The target, dihydroorotate dehydrogenase: MLIYKILRSDEWAALQAAGETLGAPVDLADGYIHFSTAETVAATAAKYFTDETGLWLLAVDVDACGAALKWEPARDTLFPHLYRSLSLAEVVWAKPLPLGDDGHIFPEL

The starting binder, a nanobody numbered sequentially along its chain: QVQLQESGGGLVQPGGSLRLSCAASGSISSFGNMGWYRQTPGNQRELVATINFLGAIKYADSLKGRFTISRENAENTVYLQMNSLKPEDTAIYYCKYIALSEGGGVSSYWGQGTQVTVSS

Folding the sequences together gives this model.
């Protein structure tokens, strides 16, 4: 099972340079890294990344995350939260997330 | 389809070493991630080591430098060198391979597992 993180280009570059990240500013403020599922990531992009360019979509394997990954309720569903740094080694793939006419264009998930 | 073949398990004394191999065969697509997991009865599989498409490596914290993952690109094979083995390392070791399709889809493959037993 894969979970997904949207990073801005500077955040993705920082993860690659350091080998790990504590996440975006919102993740640092909340004390855990917010992830999305295949079912929720498009809504996340539409709500929090409206009209932004220079985005990257990262896929992470749940099996590699271990006990630090917790599934916590937000509204009507469970969201994956990582209570530690994300290691670059846990990224299965990273792809540009381009902005199209009707929002961001996702690869097949 | 990808098939995984694990080898190198067996019985070893405490302090001993084993080298596990996992060979991927079949229609090999883009490599995302390859790794080793282990499982004891009544417990979930836990990560041992992983290497991703960028060559980045992660080990489980509990290993403390005793294990080394490596990859042989020409043979689509990943290895786990296990040194200074302890009785608590006794488990079934599974190889996992994550393949990336051209269309952006992802396929996960598990090996059948190989038993590692440290002195009993």
């Amino acid at each position: 099972m894969l979970i997904y993180k949207i990073l801005r280009s500077d955040e993705w570059a920082a993860l690659q340079a350091a080998g790990e990240t504590l996440g975006a500013p919102v993740d640092l403020a909340d004390g855990y890294i917010h992830f999305s599922t295949a079912e929720t990531v498009a809504a996340t992009a539409a709500k929090y990344f409206t009209d932004e360019t220079g985005l990257w979509l990262l896929a992470v394997d749940v099996d590699a995350c271990g006990a630090a990954l917790k599934w916590e309720p937000a509204r009507d569903t469970l969201f994956p939260h990582l209570y530690r740094s994300l290691s670059l080694a846990e990224v299965v793939w990273a792809k540009p997330l381009p902005l199209g006419d009707d929002g961001h264009i996702f690869p097949e998930l | 389809q990808v098939q995984l073949q694990e080898s190198g398990g067996g019985l070893v004394q405490p302090g001993g070493s084993l080298r596990l191999s996992c060979a991927a065969s079949g229609s090999i697509s883009s490599f995302g991630n390859m790794g080793w997991y282990r499982q004891t009865p009544g417990n979930q599989r836990e990560l041992v080591a992983t290497i991703n498409f960028l060559g980045a490596i992660k080990y489980a914290d509990s290993l403390k430098g005793r294990f080394t993952i490596s990859r042989e690109n020409a043979e689509n094979t990943v290895y786990l060198q296990m040194n200074s083995l302890k009785p608590e390392d006794t488990a079934i070791y599974y190889c996992k391979y994550i393949a990336l399709s051209e269309g952006g889809g992802v396929s996960s493959y598990w090996g059948q597992g190989t038993q590692v037993t440290v002195s009993s």

The site spans strands, helices and loops. The binder's CDR2 covers target Leu88 through Trp93, its framework Tyr37 rests on target Asp63, and its CDR3 reaches target Leu2, Asp61, Asp63, Val92 and Trp93. Nothing here was assayed: every structure and every effect on binding is a model's prediction. Each round mutates the best design so far and is compared with it.

Does Gly32→Leu + Gly104→Ala leave predicted binding intact? No, it impairs it severely. The binder's CDR1 Gly32 originally grazes target Val92, and CDR3 Gly104 grazes target Trp93, Lys95 and Glu108. The variant cannot be placed reliably, so contacts offer no explanation. The starting design stays.

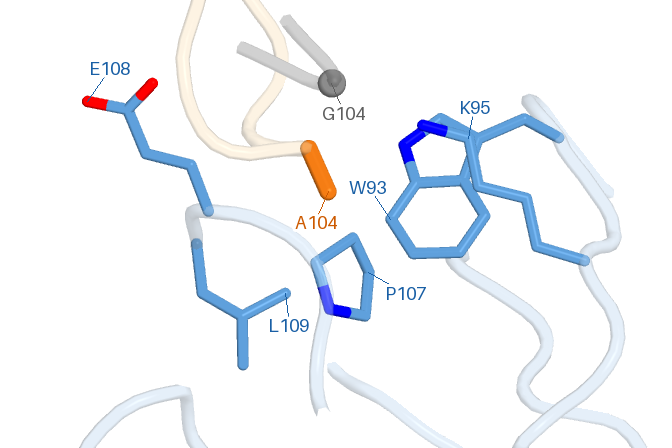
Gly104→Ala, overlaid on the earlier pose near target Trp93, Lys95 and Glu108, with the old side chain gray, the new orange and target residues blue. In every panel, a dashed line is a polar contact in that particular model; the description keeps to bonds found in a majority of the models.

What is the net effect of Glu102→Arg + Gly105→Arg? A predicted gain, and both mutations are kept. In CDR3, Arg105 packs against target Glu108 and forms a salt bridge where glycine hardly reached. The binder's Gly103 gains a backbone hydrogen bond to target Lys95, and Gly104 gains them to target Trp93 and Glu108. The charge pair may anchor the loop, though Arg102, lacking steady contacts like the glutamate before it, could contribute indirectly.

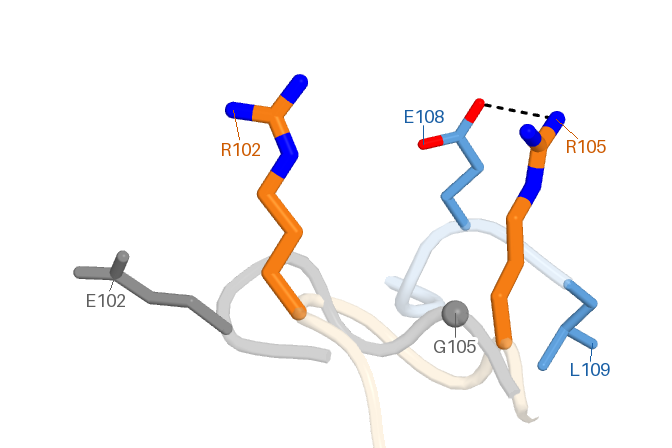
Gly105→Arg and Glu102→Arg, with target Glu108 and Leu109.

Might Ile98→Pro + Arg105→Ser make this a weaker binder? Yes, much weaker in the prediction. No dependable pose emerges. Serine cannot replace Arg105's salt bridge to target Glu108, and proline may distort CDR3 where Ile98 lies against target Asp61 and Val92.

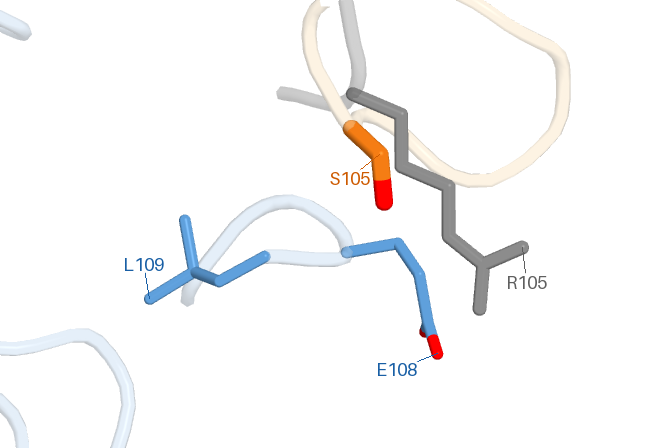
Arg105→Ser, with target Glu108 and Leu109.

Is Ala99→Ser + Gly103→Ser an upgrade? No, a large predicted downgrade. CDR3 position 99 has no steady contact either way, but Ser103 loses glycine's backbone bond to target Lys95. The binder's Gly104 also loses its hydrogen bonds, and Thr50 leaves target Ala89. The loop may need a shape that glycine adopts more easily.

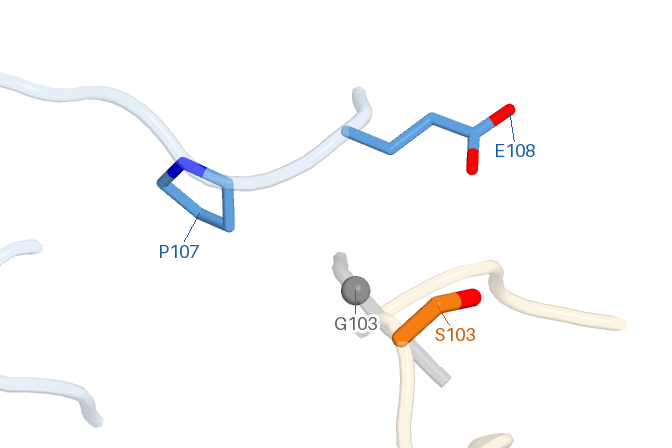
Gly103→Ser, with target Pro107 and Glu108.

Does predicted binding survive Asn33→Phe + Asn52→Leu? No, it suffers badly, and the pose becomes uncertain. CDR2's Asn52 donates hydrogen bonds to the backbone of target Leu88 and Val91, which leucine's side chain cannot do. Phenylalanine may also crowd target Ala89 and Val92, which CDR1's Asn33 only brushes.

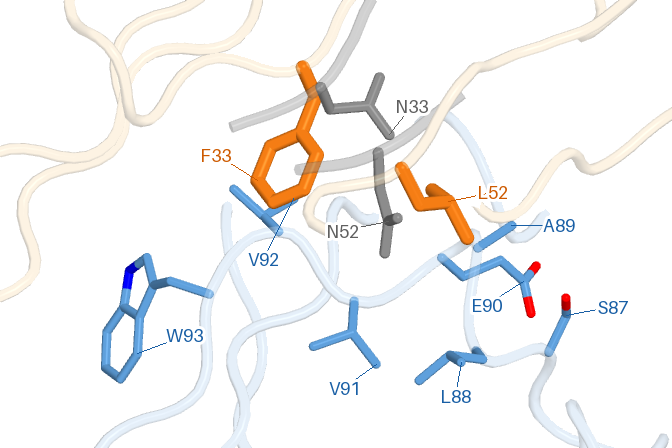
Asn52→Leu and Asn33→Phe, overlaid on the earlier pose near target Ser87 through Trp93.

What is the net result of Gly103→Leu + Arg105→Gln? A predicted loss. The binder's Leu103 gives up the bond to target Lys95, neutral Gln105 cannot salt-bridge to target Glu108, and Gly104 loses its backbone bonds. A new salt bridge from binder Lys58 to target Glu90 apparently does not compensate.

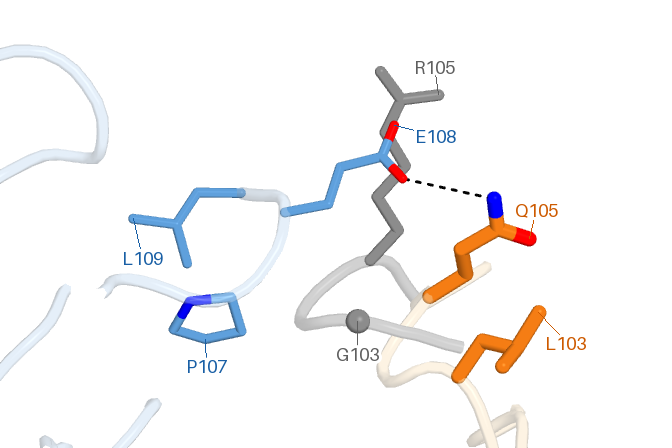
Arg105→Gln and Gly103→Leu, with target Pro107, Glu108 and Leu109.

Would Ile57→Lys + Arg105→Lys weaken the binder? Yes, greatly, according to the model. The binder's Lys105 keeps the charge but loses the salt bridge to target Glu108, suggesting that arginine's reach and shape matter. CDR2 position 57 only skims target Ala89 either way. Binder Lys58 pairs with target Glu90, while Thr50 slips off target Ala89.

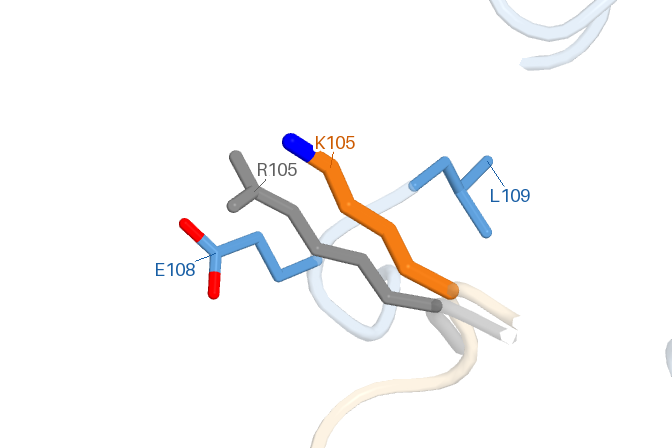
Arg105→Lys, with target Glu108 and Leu109.

Is Gly104→Ala + Val106→Ala an upgrade? Yes, a predicted upgrade, and both are carried forward. The binder's Ala104 keeps its backbone bonds and now nestles against target Trp93, Lys95 and Pro107, as though its methyl fills a small hollow. Ala106 touches target Leu2 less than valine does, while binder Asn33 and Tyr37 gain hydrogen bonds to the backbone of target Ala89 and Ala64, respectively. This casts suspicion on Leu32 in the opening round, although the surrounding loop has since changed.

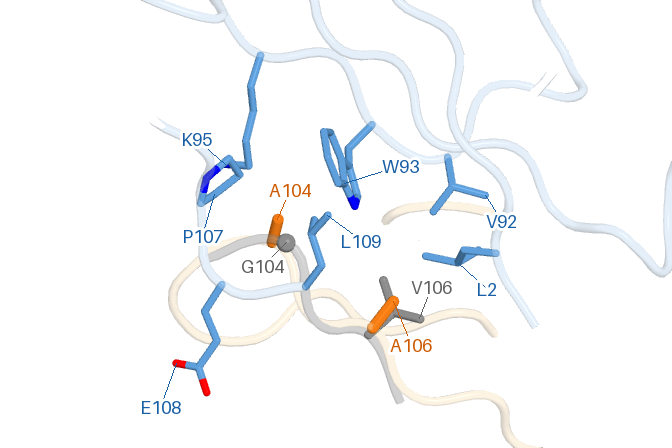
Gly104→Ala and Val106→Ala, with target Leu2, Trp93, Lys95 and Pro107.

Does Leu54→Trp + Gly103→Pro preserve predicted binding? No, it does heavy damage, leaving no trustworthy pose. Tryptophan may be too bulky where CDR2's Leu54 meets target Leu88, and proline restricts the backbone where binder Gly103 bonds to target Lys95.

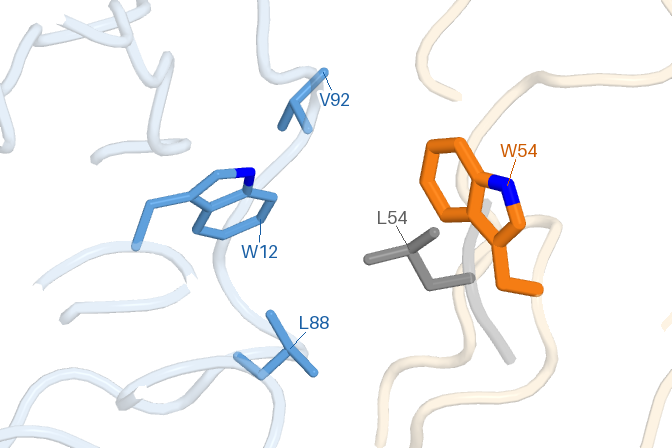
Leu54→Trp, overlaid on the earlier pose near target Trp12, Leu88 and Val92.

On balance, what does Ile98→Arg + Ala104→Phe do? It brings a large predicted loss, with the binder's placement unresolved. Arginine could in principle pair with target Asp61, but it replaces Ile98's hydrophobic contact with target Val92. Phenylalanine probably overfills Ala104's space beside target Trp93, Lys95 and Pro107.

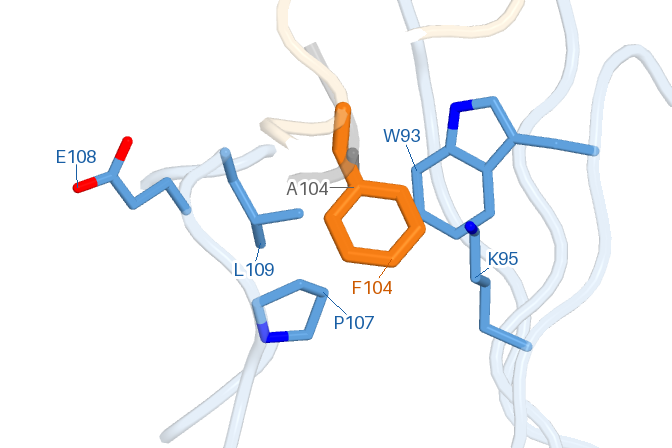
Ala104→Phe, with target Trp93, Lys95 and Pro107.

Could Asn52→His + Lys96→Arg make the binder weaker? Yes, it is predicted to be far weaker, with no credible pose. Both swaps look mild, yet histidine may miss Asn52's hydrogen bonds to target Leu88 and Val91, and arginine may not fit where CDR3's Lys96 bridges target Asp61 and Asp63.

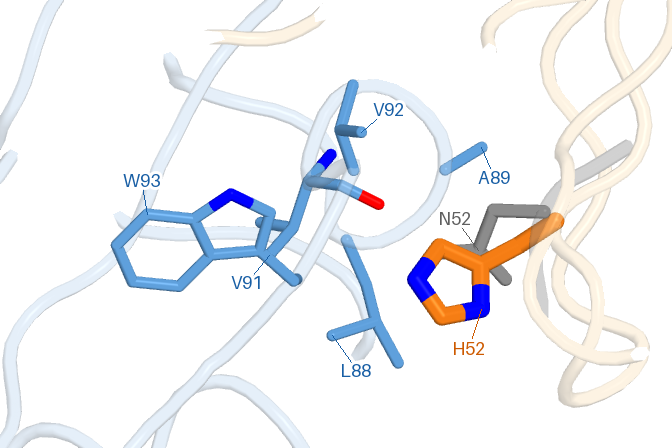
Asn52→His, overlaid on the earlier pose near target Leu88, Ala89 and Val91.

Does Ile98→Val + Gly103→Asp count as an upgrade? No, the model makes it a steep downgrade. The binder's shorter Val98 keeps target Val92 but loses Asp61. Its Asp103 trades the bond to target Lys95 for a position near target Glu108, where like charges probably repel. Binder Asn33 and Tyr37 also lose their hydrogen bonds.

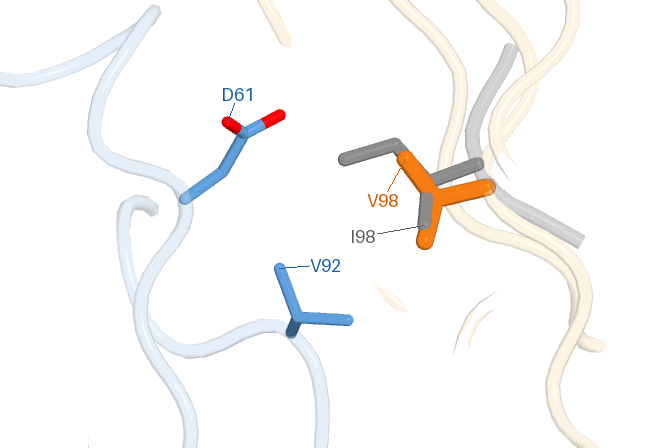
Ile98→Val, with target Asp61 and Val92.

Does Leu100→Val + Ser108→Phe leave predicted binding intact? Yes, and improves it, so both are kept. In CDR3, Val100 still lies against target Trp93, while Phe108 covers target Met1 and Leu2, where serine has no steady contact. Burying this hydrophobic patch is a plausible cause, though neither mutation is tested alone. Binder Asn33 shifts its hydrogen bond from the backbone of target Ala89 to that of Val92.

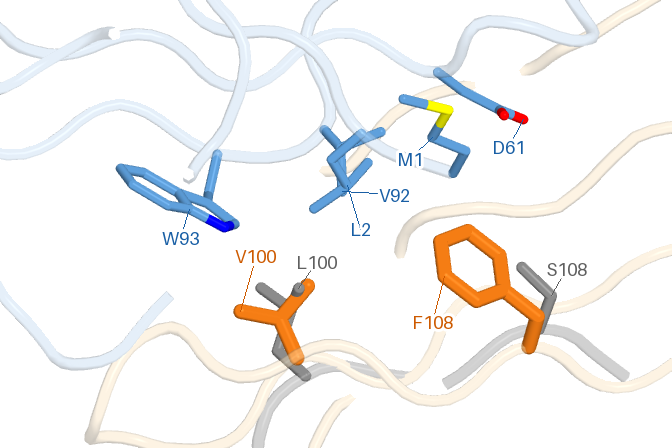
Leu100→Val and Ser108→Phe, with target Met1, Leu2 and Trp93.

What is the net effect of Lys58→Arg + Arg105→Gly? A predicted loss. CDR2's Arg58 gains a salt bridge to target Glu90 and a hydrogen bond to the backbone of target Ala64, but stays near the like-charged target Arg84. The binder's Gly105 forfeits the salt bridge to target Glu108, which may outweigh those gains.

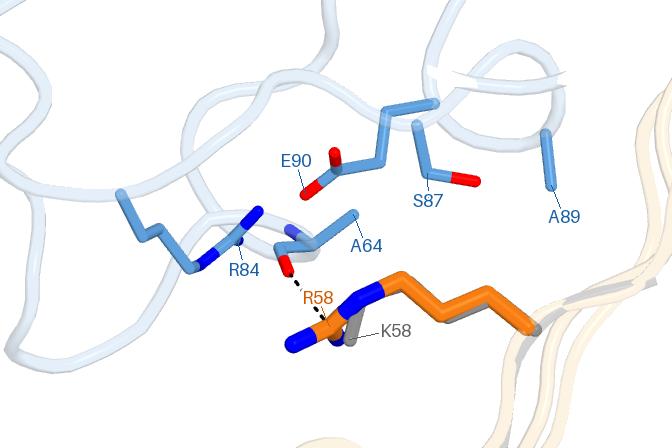
Lys58→Arg, with target Ala64, Arg84 and Glu90.

Might Gly103→Ser + Ala104→Gly weaken binding? Yes, sharply, in the prediction. Binder position 103 has only glancing contacts before and after. Gly104, however, loses alanine's snug fit against target Trp93, Lys95 and Pro107 and the backbone bond to Trp93, while binder Ala106 leaves target Leu2. This supports a role for the methyl, but Ser103 also features in an earlier loss.

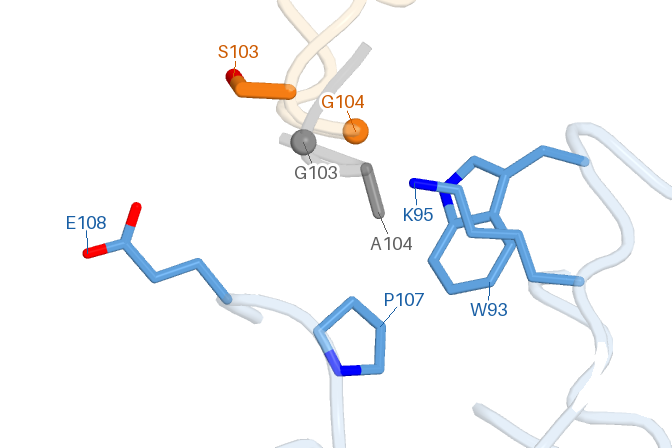
Ala104→Gly and Gly103→Ser, with target Trp93, Lys95 and Pro107.

Is Leu54→Gly + Arg105→Gly an upgrade? No, a major predicted downgrade, without a reliable pose. The binder sheds the side chains that meet target Leu88 and Glu108. Gly105 costs less when paired with Arg58, hinting that Leu54 matters too, although Arg58 may have softened that loss.

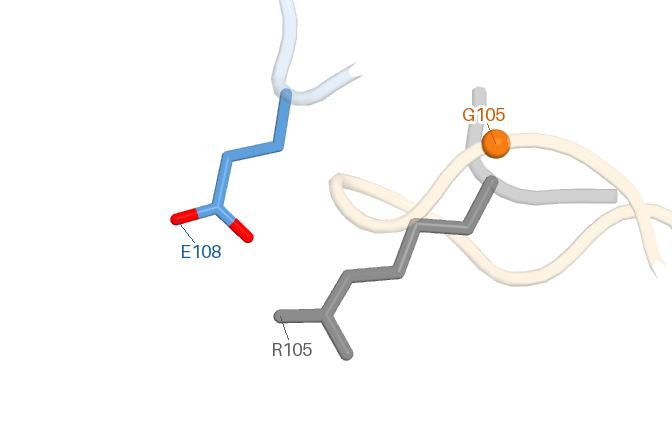
Arg105→Gly, overlaid on the earlier pose near target Glu108.

Does predicted binding hold up under Thr50→Arg + Lys96→His? No, it falls a long way. CDR2's Thr50 simply rests on target Ala89, whereas Arg50 adds a hydrogen bond there, contacts with target Ala64 and Glu90, and a salt bridge to target Asp61. But the binder's shorter, mostly neutral His96 loses lysine's salt bridges to target Asp61 and Asp63, which the added contacts seemingly cannot replace.

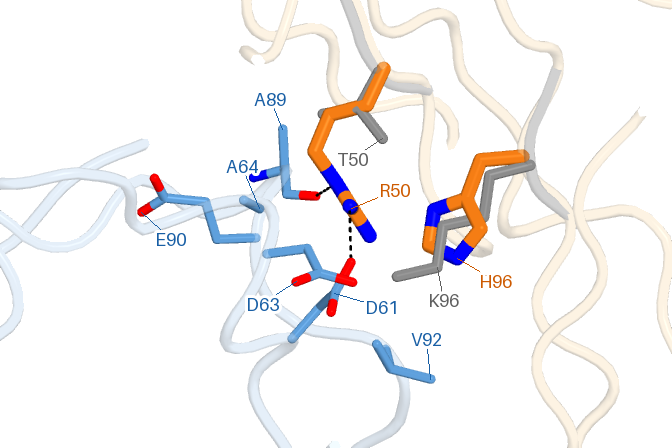
Thr50→Arg and Lys96→His, with target Asp61, Asp63, Ala89 and Glu90.

What is the net outcome of Asn33→Tyr + Phe53→Val? A large predicted loss. The binder's Tyr33 touches target Glu90 and Val92 but loses asparagine's hydrogen bond to Val92. In CDR2, Val53 hardly reaches target Val92, whereas phenylalanine spans Val91, Val92 and Trp93. Binder Thr50 and Asn52 also stop packing against target Ala89, suggesting a looser fit.

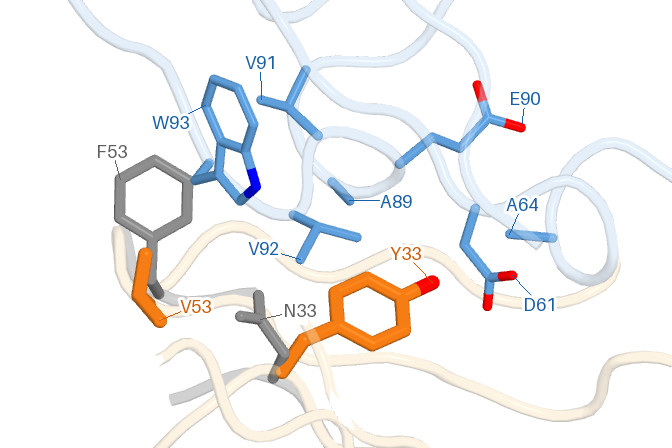
Asn33→Tyr and Phe53→Val, with target Ala89 through Trp93.

The best design overall carries Leu100→Val + Glu102→Arg + Gly104→Ala + Gly105→Arg + Val106→Ala + Ser108→Phe, all in CDR3. It is predicted to bind far better than the start, with a confidently modelled interface: QVQLQESGGGLVQPGGSLRLSCAASGSISSFGNMGWYRQTPGNQRELVATINFLGAIKYADSLKGRFTISRENAENTVYLQMNSLKPEDTAIYYCKYIAVSRGARASFYWGQGTQVTVSS

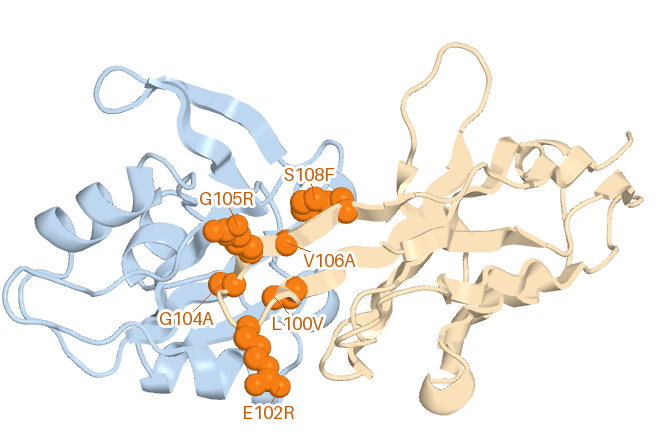
The final complex, with the target pale blue, the binder pale orange and side chains differing from the start as orange spheres.

Because mutations come in pairs, each position's preference is an inference. The predictions favor a binder whose Asn33 and Asn52 hydrogen-bond to the target's backbone at Leu88, Val91 and Val92, surrounded by hydrophobic Phe53, Leu54, Ile98 and Val100, with Tyr37 against target Asp63. They favor Lys96 for target Asp61 and Asp63, and Arg105 for target Glu108. Elsewhere in CDR3, they favor flexible glycine at 103, a small alanine at 104 against target Trp93, and phenylalanine at 108 over target Met1 and Leu2. They argue against proline in CDR3, bulky groups at binder positions 32, 33 and 104, an acid near target Glu108, and giving up either charged anchor for contacts elsewhere.